# Designing a minibinder against flagellar FliJ

The target is the flagellar protein FliJ from Gammaproteobacteria.

Target sequence: MSPFITDIFAAQQACLDAMRSGDVERTHTAWQRYDERIRRMPLADLLPADLRRVLVGHRALEEAASAARDKLAEQRQTMTRQQDADRAYRSSQAGTVQR

Starting minibinder sequence: MSRRRRSLDEAKDRFEKKLSRWFKKWVRRIEAAIEARRRRRDDDDDDVAEVRELAIELIKSRVRLVRPMFKLFVLFSGDEDSVELLRAAIKALD

Co-folded model of the target and the binder:
Amino acid sequence: MSPFITDIFAAQQACLDAMRSGDVERTHTAWQRYDERIRRMPLADLLPADLRRVLVGHRALEEAASAARDKLAEQRQTMTRQQDADRAYRSSQAGTVQR
Amino acid sequence: MSRRRRSLDEAKDRFEKKLSRWFKKWVRRIEAAIEARRRRRDDDDDDVAEVRELAIELIKSRVRLVRPMFKLFVLFSGDEDSVELLRAAIKALD
Repeated sequence: MSPFITDIFAAQQACLDAMRSGDVERTHTAWQRYDERIRRMPLADLLPADLRRVLVGHRALEEAASAARDKLAEQRQTMTRQQDADRAYRSSQAGTVQR
Repeated sequence: MSRRRRSLDEAKDRFEKKLSRWFKKWVRRIEAAIEARRRRRDDDDDDVAEVRELAIELIKSRVRLVRPMFKLFVLFSGDEDSVELLRAAIKALD
């Protein structure tokens, strides 16, 4: 396996680890490095087997990003309900002057 | 309508246009590489066709990845205007 393909696999793993950590800056850096590797792929010379393995890893990244997005979207939806409840509570307290 | 919301909508539109141009650039690059392989006759036709299919699928998968990654960055930021993050994502597509 070429050193270039090995570097791509390492960059894919770094992206997975970064997304799992929840660290925005780490995720951005890992993605930029992975993108640089993908941009430099020697498509004219790659073996089909190596490219198949890169694609498997890339689809794993796609699945992980979609799962992380869905999880954060659920958390944001929960926070929106909390904000709405807090707003309603504050409005209710403001309206109960006689207390 | 606030200027901040309009700025975000404009940035999203620029992002989508950049992504489309990026995809087209990659397709042209893949086709050029495939043509180079066929000219050299170093591979059989089945291997060349497989490389082409896999490369296109990789770029399609990458397009599908970019949108959830952008949304992750926006959600992680919390209190920053998403326009700056979107501009950074657009720059990464260069």

All structures and binding outcomes described here come from computation, and none has been measured.

1. Changing the binder's serine 7 to arginine and proline 68 to leucine is predicted to boost binding. Position 7, in the first helix, makes no steady target contact with either side chain. In the second helix, Pro68 lies against target Ala65 and Arg69, whereas Leu68 also reaches Glu62 and Ser66. Leucine offers more nonpolar surface and restores a backbone hydrogen bond donor that proline lacks. Position 68 is thus the likelier source of the gain, although the substitutions are not tested separately. Both enter the baseline, the best design so far.

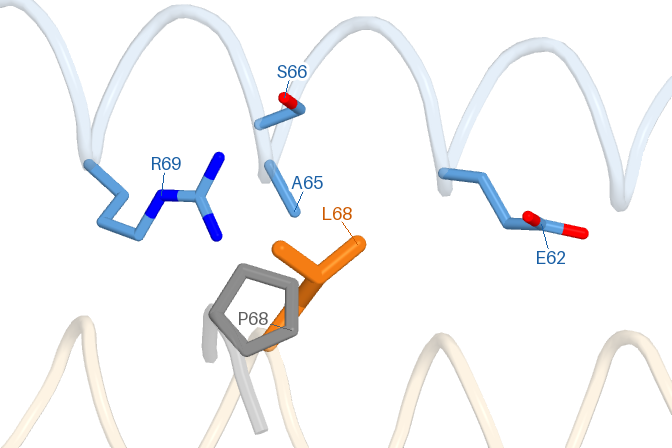
Proline 68 to leucine beside target Glu62, Ala65, Ser66 and Arg69, with the old side chain gray, the new one orange and target residues blue. Throughout, dashed lines are the polar contacts of just the one model drawn; some don't hold up in repeat predictions, and the text doesn't count them.

2. With aspartate 47 to glutamate and leucine 68 to proline, the variant comes out behind the baseline in the prediction. Binder residue 47, in the second helix, rests on target Pro48 either way. Proline at 68 gives up target Glu62 and Ser66 again, which fits a preference for leucine over proline, though Glu47 may share the blame. Neither substitution is kept.

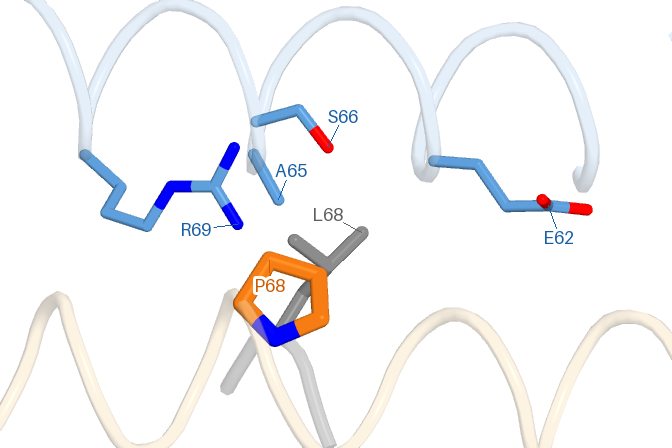
Leucine 68 to proline, shown with target Glu62, Ala65, Ser66 and Arg69.

3. Substituting arginine 37 to glutamine and aspartate 47 to asparagine is predicted to diminish binding. From the binder's first helix, Arg37 hydrogen bonds to the backbone of Leu43, Ala44 and Leu46 in a target loop. The shorter Gln37 loses the bond to Leu46, while Asn47 preserves the contact with target Pro48. The lost bond is a plausible cause, but removing the charge at 47 could also matter. The baseline stands.

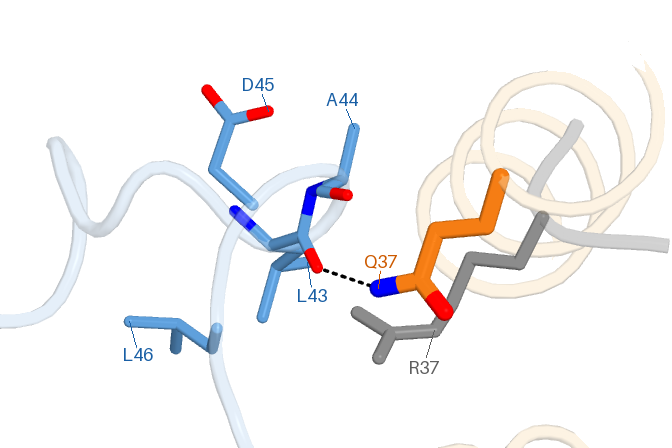
Arginine 37 to glutamine beside the target loop from Leu43 to Leu46.

4. Leucine 68 to asparagine, made alone, comes out behind in the prediction. Asn68 hydrogen bonds to target Arg69 but abandons leucine's packing along the target helix. An exposed hydrogen bond competes with water and apparently cannot repay the lost nonpolar contact. Leucine stays.

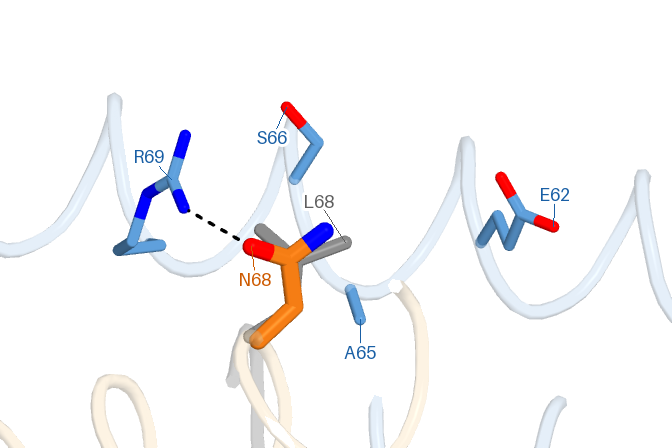
Leucine 68 to asparagine, with target Glu62, Ala65, Ser66 and Arg69.

5. Phenylalanine 76 to leucine leaves predicted binding about the same. In the binder's second helix, Leu76 still meets target Val24 and Leu72 and loses only Gly22. A smaller hydrophobic side chain seems sufficient here, but with no gain the baseline keeps phenylalanine.

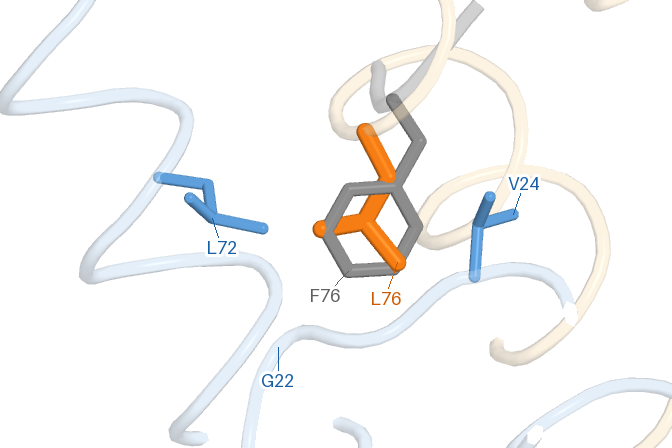
Phenylalanine 76 to leucine near target Gly22, Val24 and Leu72.

6. Leucine 58 to methionine is predicted to diminish binding. Leu58, in the binder's second helix, sits against target Met41, Leu55 and His58. Methionine retains these neighbors and adds Val54, so the contacts do not explain the loss. One possibility is the cost of ordering a more flexible side chain. The substitution is dropped.

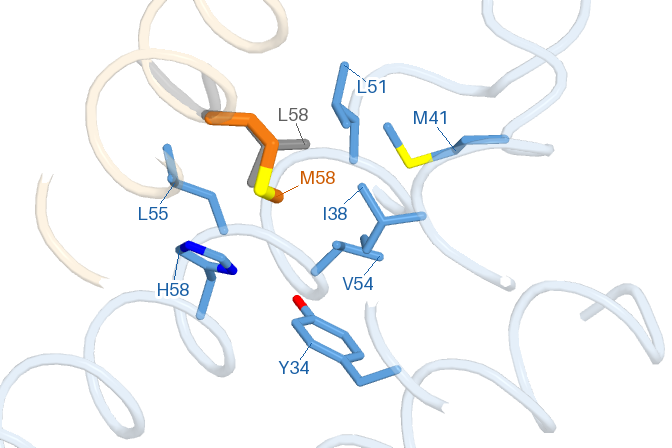
Leucine 58 to methionine among target Met41, Val54, Leu55 and His58.

7. Arginine 37 to phenylalanine comes out far behind in the prediction. The ring still touches target Ala44 but cannot donate hydrogen bonds to the loop backbone. Binder Arg40 also loses its bond to Ala44. The loop appears to need polar partners that hydrophobic bulk cannot replace, and Arg37 remains.

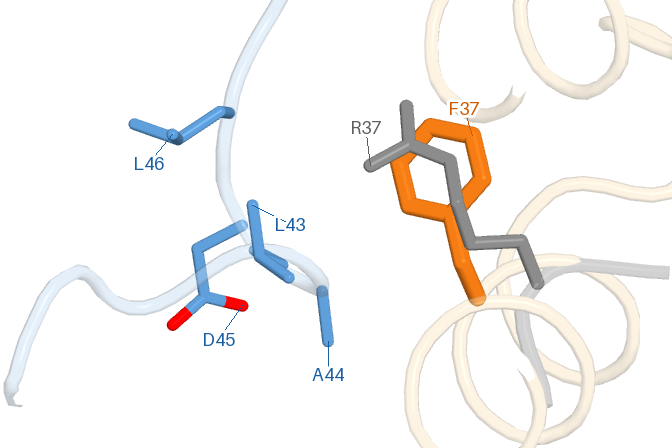
Arginine 37 to phenylalanine, with target Leu43, Ala44, Asp45 and Leu46.

8. The variant with arginine 37 to asparagine falls behind the baseline in the prediction. Asn37 rests on target Ala44 but makes none of arginine's bonds to the loop. Its amide can donate hydrogen bonds, so the shortfall probably lies in reach and geometry. The baseline is unchanged.

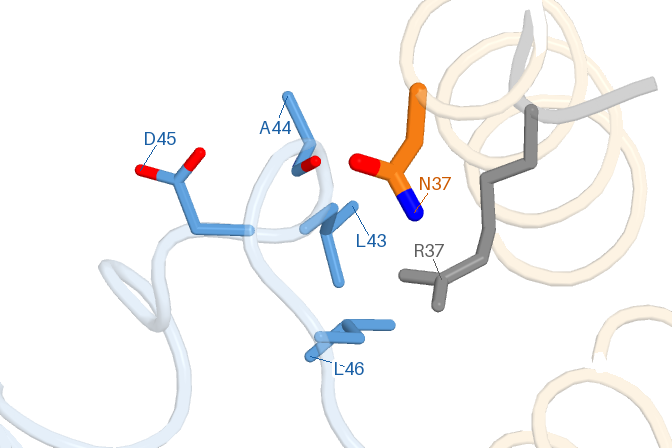
Arginine 37 to asparagine next to target Leu43, Ala44, Asp45 and Leu46.

9. Together, leucine 65 to arginine and valine 66 to alanine are predicted to diminish binding. In the binder's second helix, Leu65 packs against target Trp31, His58, Leu61 and Glu62. Arg65 keeps only Trp31 from that group and forms a salt bridge with target Asp35. Ala66 loses valine's contact with Trp31. The new ion pair does not seem to offset the thinner packing, though the loss cannot be assigned to either substitution. Both are discarded.

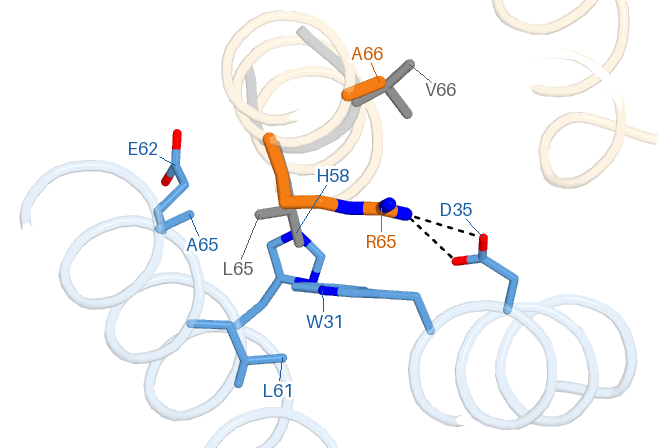
Leucine 65 to arginine and valine 66 to alanine, with target Trp31, Asp35, His58, Leu61 and Glu62.

10. Arginine 64 to tyrosine, combined with leucine 68 to glutamine, comes out behind in the prediction. Tyr64, on the binder's second helix, removes a close approach of like charges with target Arg59 but sacrifices the salt bridge to target Glu62. Gln68, like asparagine before it, trades packing for a hydrogen bond to target Arg69. Either exchange could account for the result, and neither is adopted.

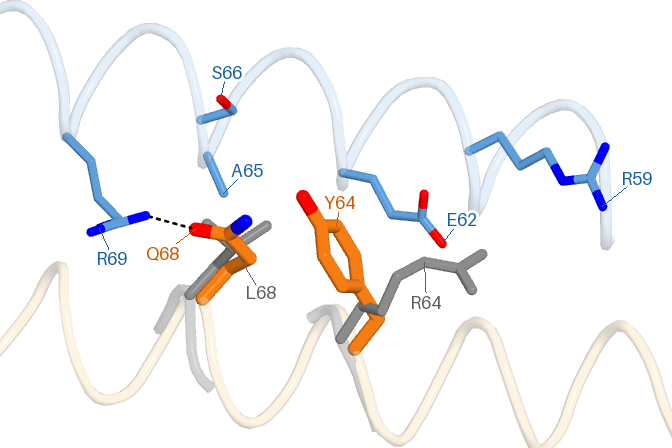
Leucine 68 to glutamine and arginine 64 to tyrosine, with target Arg59, Glu62, Ala65, Ser66 and Arg69.

11. Predicted binding diminishes with leucine 58 to methionine and arginine 64 to lysine. Met58 now contacts target Val54, Leu55 and His58 but misses Met41. Lys64 preserves the salt bridge to target Glu62 and avoids target Arg59. Since methionine is already unfavorable alone, this variant says little about lysine, and the baseline holds.

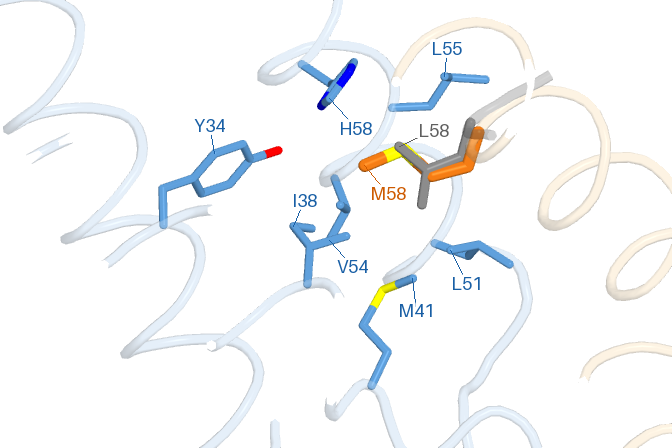
Leucine 58 to methionine, shown with target Met41, Val54, Leu55 and His58.

12. A variant carrying arginine 37 to histidine and phenylalanine 76 to glutamate comes out behind in the prediction. His37 bonds only to Ala44 of the target loop, and binder Arg40 loses both its bond to Ala44 and its salt bridge to target Asp45. Glu76 keeps target Val24 and gains a backbone hydrogen bond with target Arg76, but leaves Gly22 and Leu72. A looser hold on the loop and a charge on a nonpolar patch may both contribute. Neither substitution carries forward.

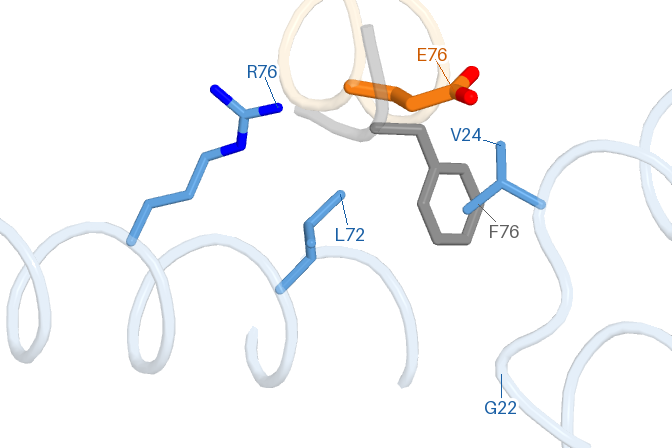
Phenylalanine 76 to glutamate, with target Gly22, Val24, Leu72 and Arg76.

13. Alanine 55 to arginine with methionine 69 to glutamine is predicted to diminish binding sharply. In the baseline's second helix, Ala55 grazes target Leu43 and Leu51, and Met69 lies against target Met19 and Trp31. The variant yields no reliable bound arrangement, so its contacts cannot be read. Arginine may crowd the leucines, or glutamine may be too polar for its neighbors. Both are set aside.

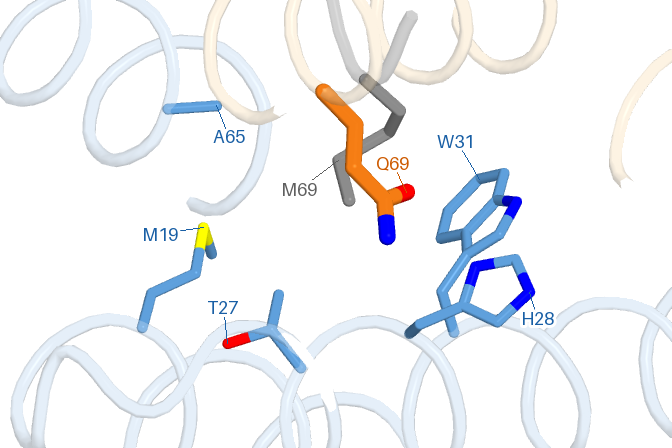
Methionine 69 to glutamine, with target Met19, Thr27, His28, Trp31 and Ala65.

14. Arginine 37 to tyrosine puts the variant far behind in the prediction. Tyr37 only brushes target Ala44, and its hydroxyl recovers none of the bonds to the loop backbone. As with phenylalanine, a large rigid ring seems a poor substitute for a long, flexible donor. Arginine is retained.

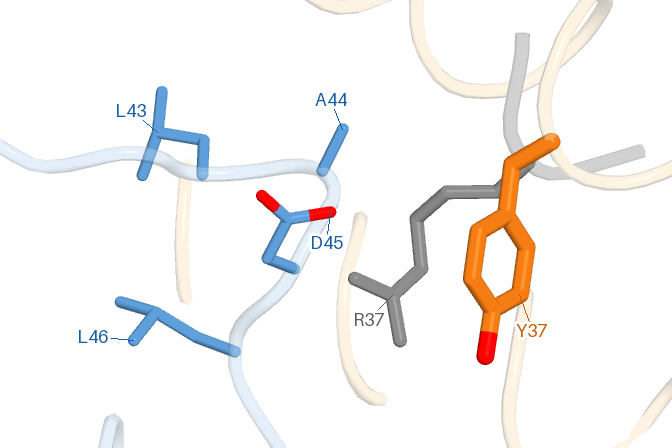
Arginine 37 to tyrosine beside target Leu43, Ala44, Asp45 and Leu46.

15. Leucine 68 to valine comes out ahead in the prediction. Val68 packs only against target Ala65, giving up Glu62, Ser66 and Arg69. Elsewhere, binder Phe73 gains target Trp31, while binder Leu65 loses Trp31 and binder Phe76 loses target Gly22. The contacts alone do not explain the improvement. A compact nonpolar residue may let the helices settle together better, which suggests that leucine's wider reach is not what matters here. Val68 joins the baseline.

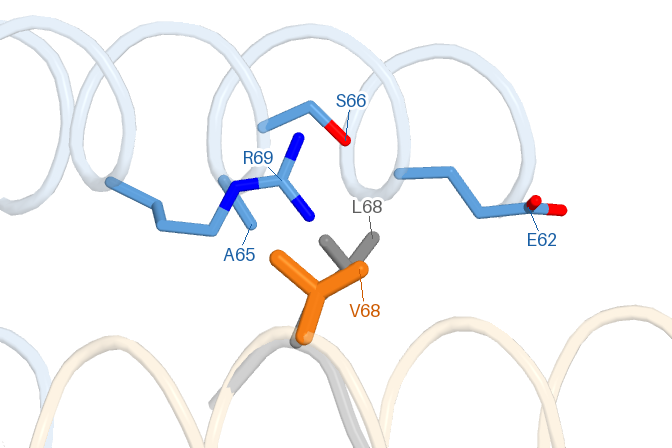
Leucine 68 to valine, with target Glu62, Ala65, Ser66 and Arg69.

16. Pairing arginine 64 to lysine with phenylalanine 73 to methionine is predicted to diminish binding. Lys64 makes only glancing contact with target Glu62, without the salt bridge. In the binder's second helix, Phe73 fits against target Val24, His28 and Trp31, whereas Met73 meets Thr27 and His28. Losing the aromatic packing or the ion pair could each be costly, and the baseline keeps both original residues.

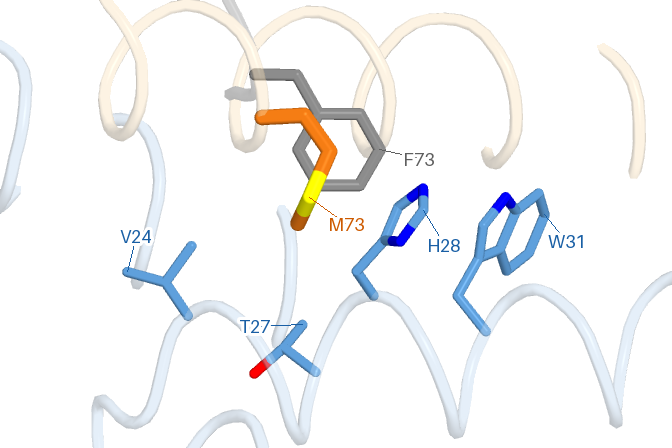
Phenylalanine 73 to methionine among target Val24, Thr27, His28 and Trp31.

17. Serine 61 to glutamine comes out about level in the prediction. This residue in the binder's second helix keeps its backbone hydrogen bond with target His58 but loses its bond to target Glu62. Binder Glu57 also loses its salt bridge to target Arg59. These polar contacts appear dispensable, or are offset by new packing of binder Leu54 on target Leu55. Serine stays.

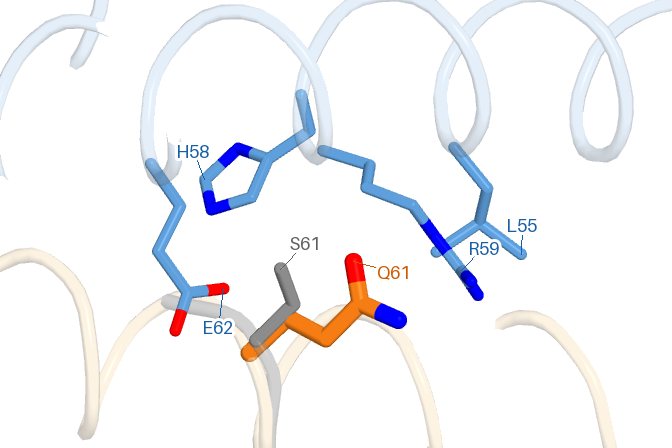
Serine 61 to glutamine, with target Leu55, His58, Arg59 and Glu62.

18. Lysine 17 to arginine together with valine 66 to isoleucine is predicted to boost binding. Position 17, in the binder's first helix, has no lasting target contact before or after. Val66 only skims target Trp31 in this baseline, while Ile66, longer by one carbon, packs against it. Better coverage of the tryptophan ring is the likelier explanation, although an effect of Arg17 is not excluded. Both substitutions enter the baseline.

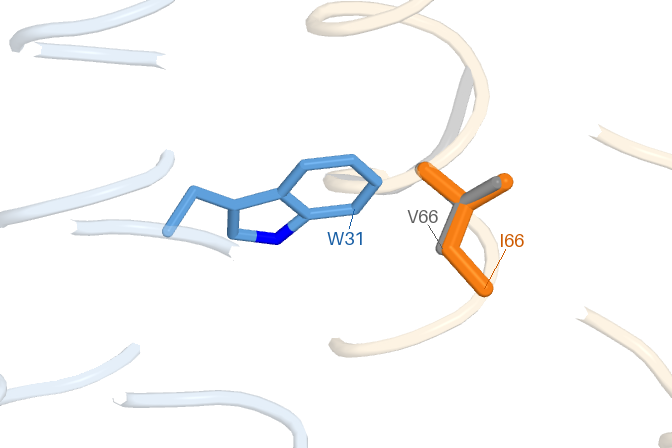
Valine 66 to isoleucine beside target Trp31.

19. Glutamate 50 to tyrosine and leucine 58 to isoleucine leave predicted binding essentially unchanged. Tyr50, in the binder's second helix, keeps target Pro48 but loses the salt bridge to target Arg52. Ile58 holds target Val54 and Leu55 while exchanging Ile38, Met41 and His58 for Leu43 and Leu51. The binder's first helix gains some loop packing through Ile30 and Ile34, but Arg37 loses its bond to target Leu43. Gains and losses may cancel, and the baseline is retained.

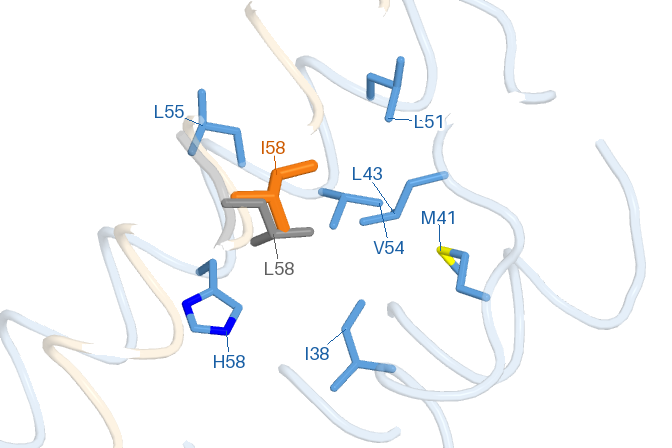
Leucine 58 to isoleucine among target Ile38, Met41, Leu43, Leu51, Val54, Leu55 and His58.

The best design overall is variant 18, which comes out far ahead of the starting design in the prediction and has a confidently modelled interface. It carries serine 7 to arginine, lysine 17 to arginine, valine 66 to isoleucine and proline 68 to valine.

Final sequence: MSRRRRRLDEAKDRFERKLSRWFKKWVRRIEAAIEARRRRRDDDDDDVAEVRELAIELIKSRVRLIRVMFKLFVLFSGDEDSVELLRAAIKALD

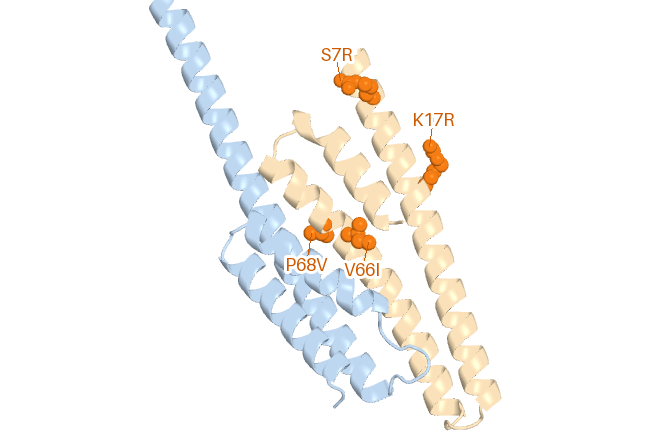
The final complex, with the target pale blue, the binder pale orange and side chains that differ from the start shown as orange spheres.

Against FliJ, the predictions favor a long hydrophobic helical face paired with a polar hold on the target loop from Leu43 to Leu46. Arginine at binder position 37 bonds to that loop's backbone, supported by Arg40. Every replacement tried at 37 fares worse, especially phenylalanine and tyrosine.

Along the binder's second helix, the predictions favor leucine over methionine at 58 and a compact nonpolar residue at 68, facing target Ala65. Valine does best at 68, and variants with proline or an amide there fall behind leucine. Position 76 accepts phenylalanine or leucine against target Val24. Evidence from paired substitutions is less certain, but supports keeping Leu65, Ile66, Met69 and Phe73 on the surface around target Trp31, a small residue at 55, and Arg64 opposite target Glu62. Above all, the predictions argue against giving up nonpolar packing for a new hydrogen bond or salt bridge, and against assuming that a side chain with more neighbors fits better.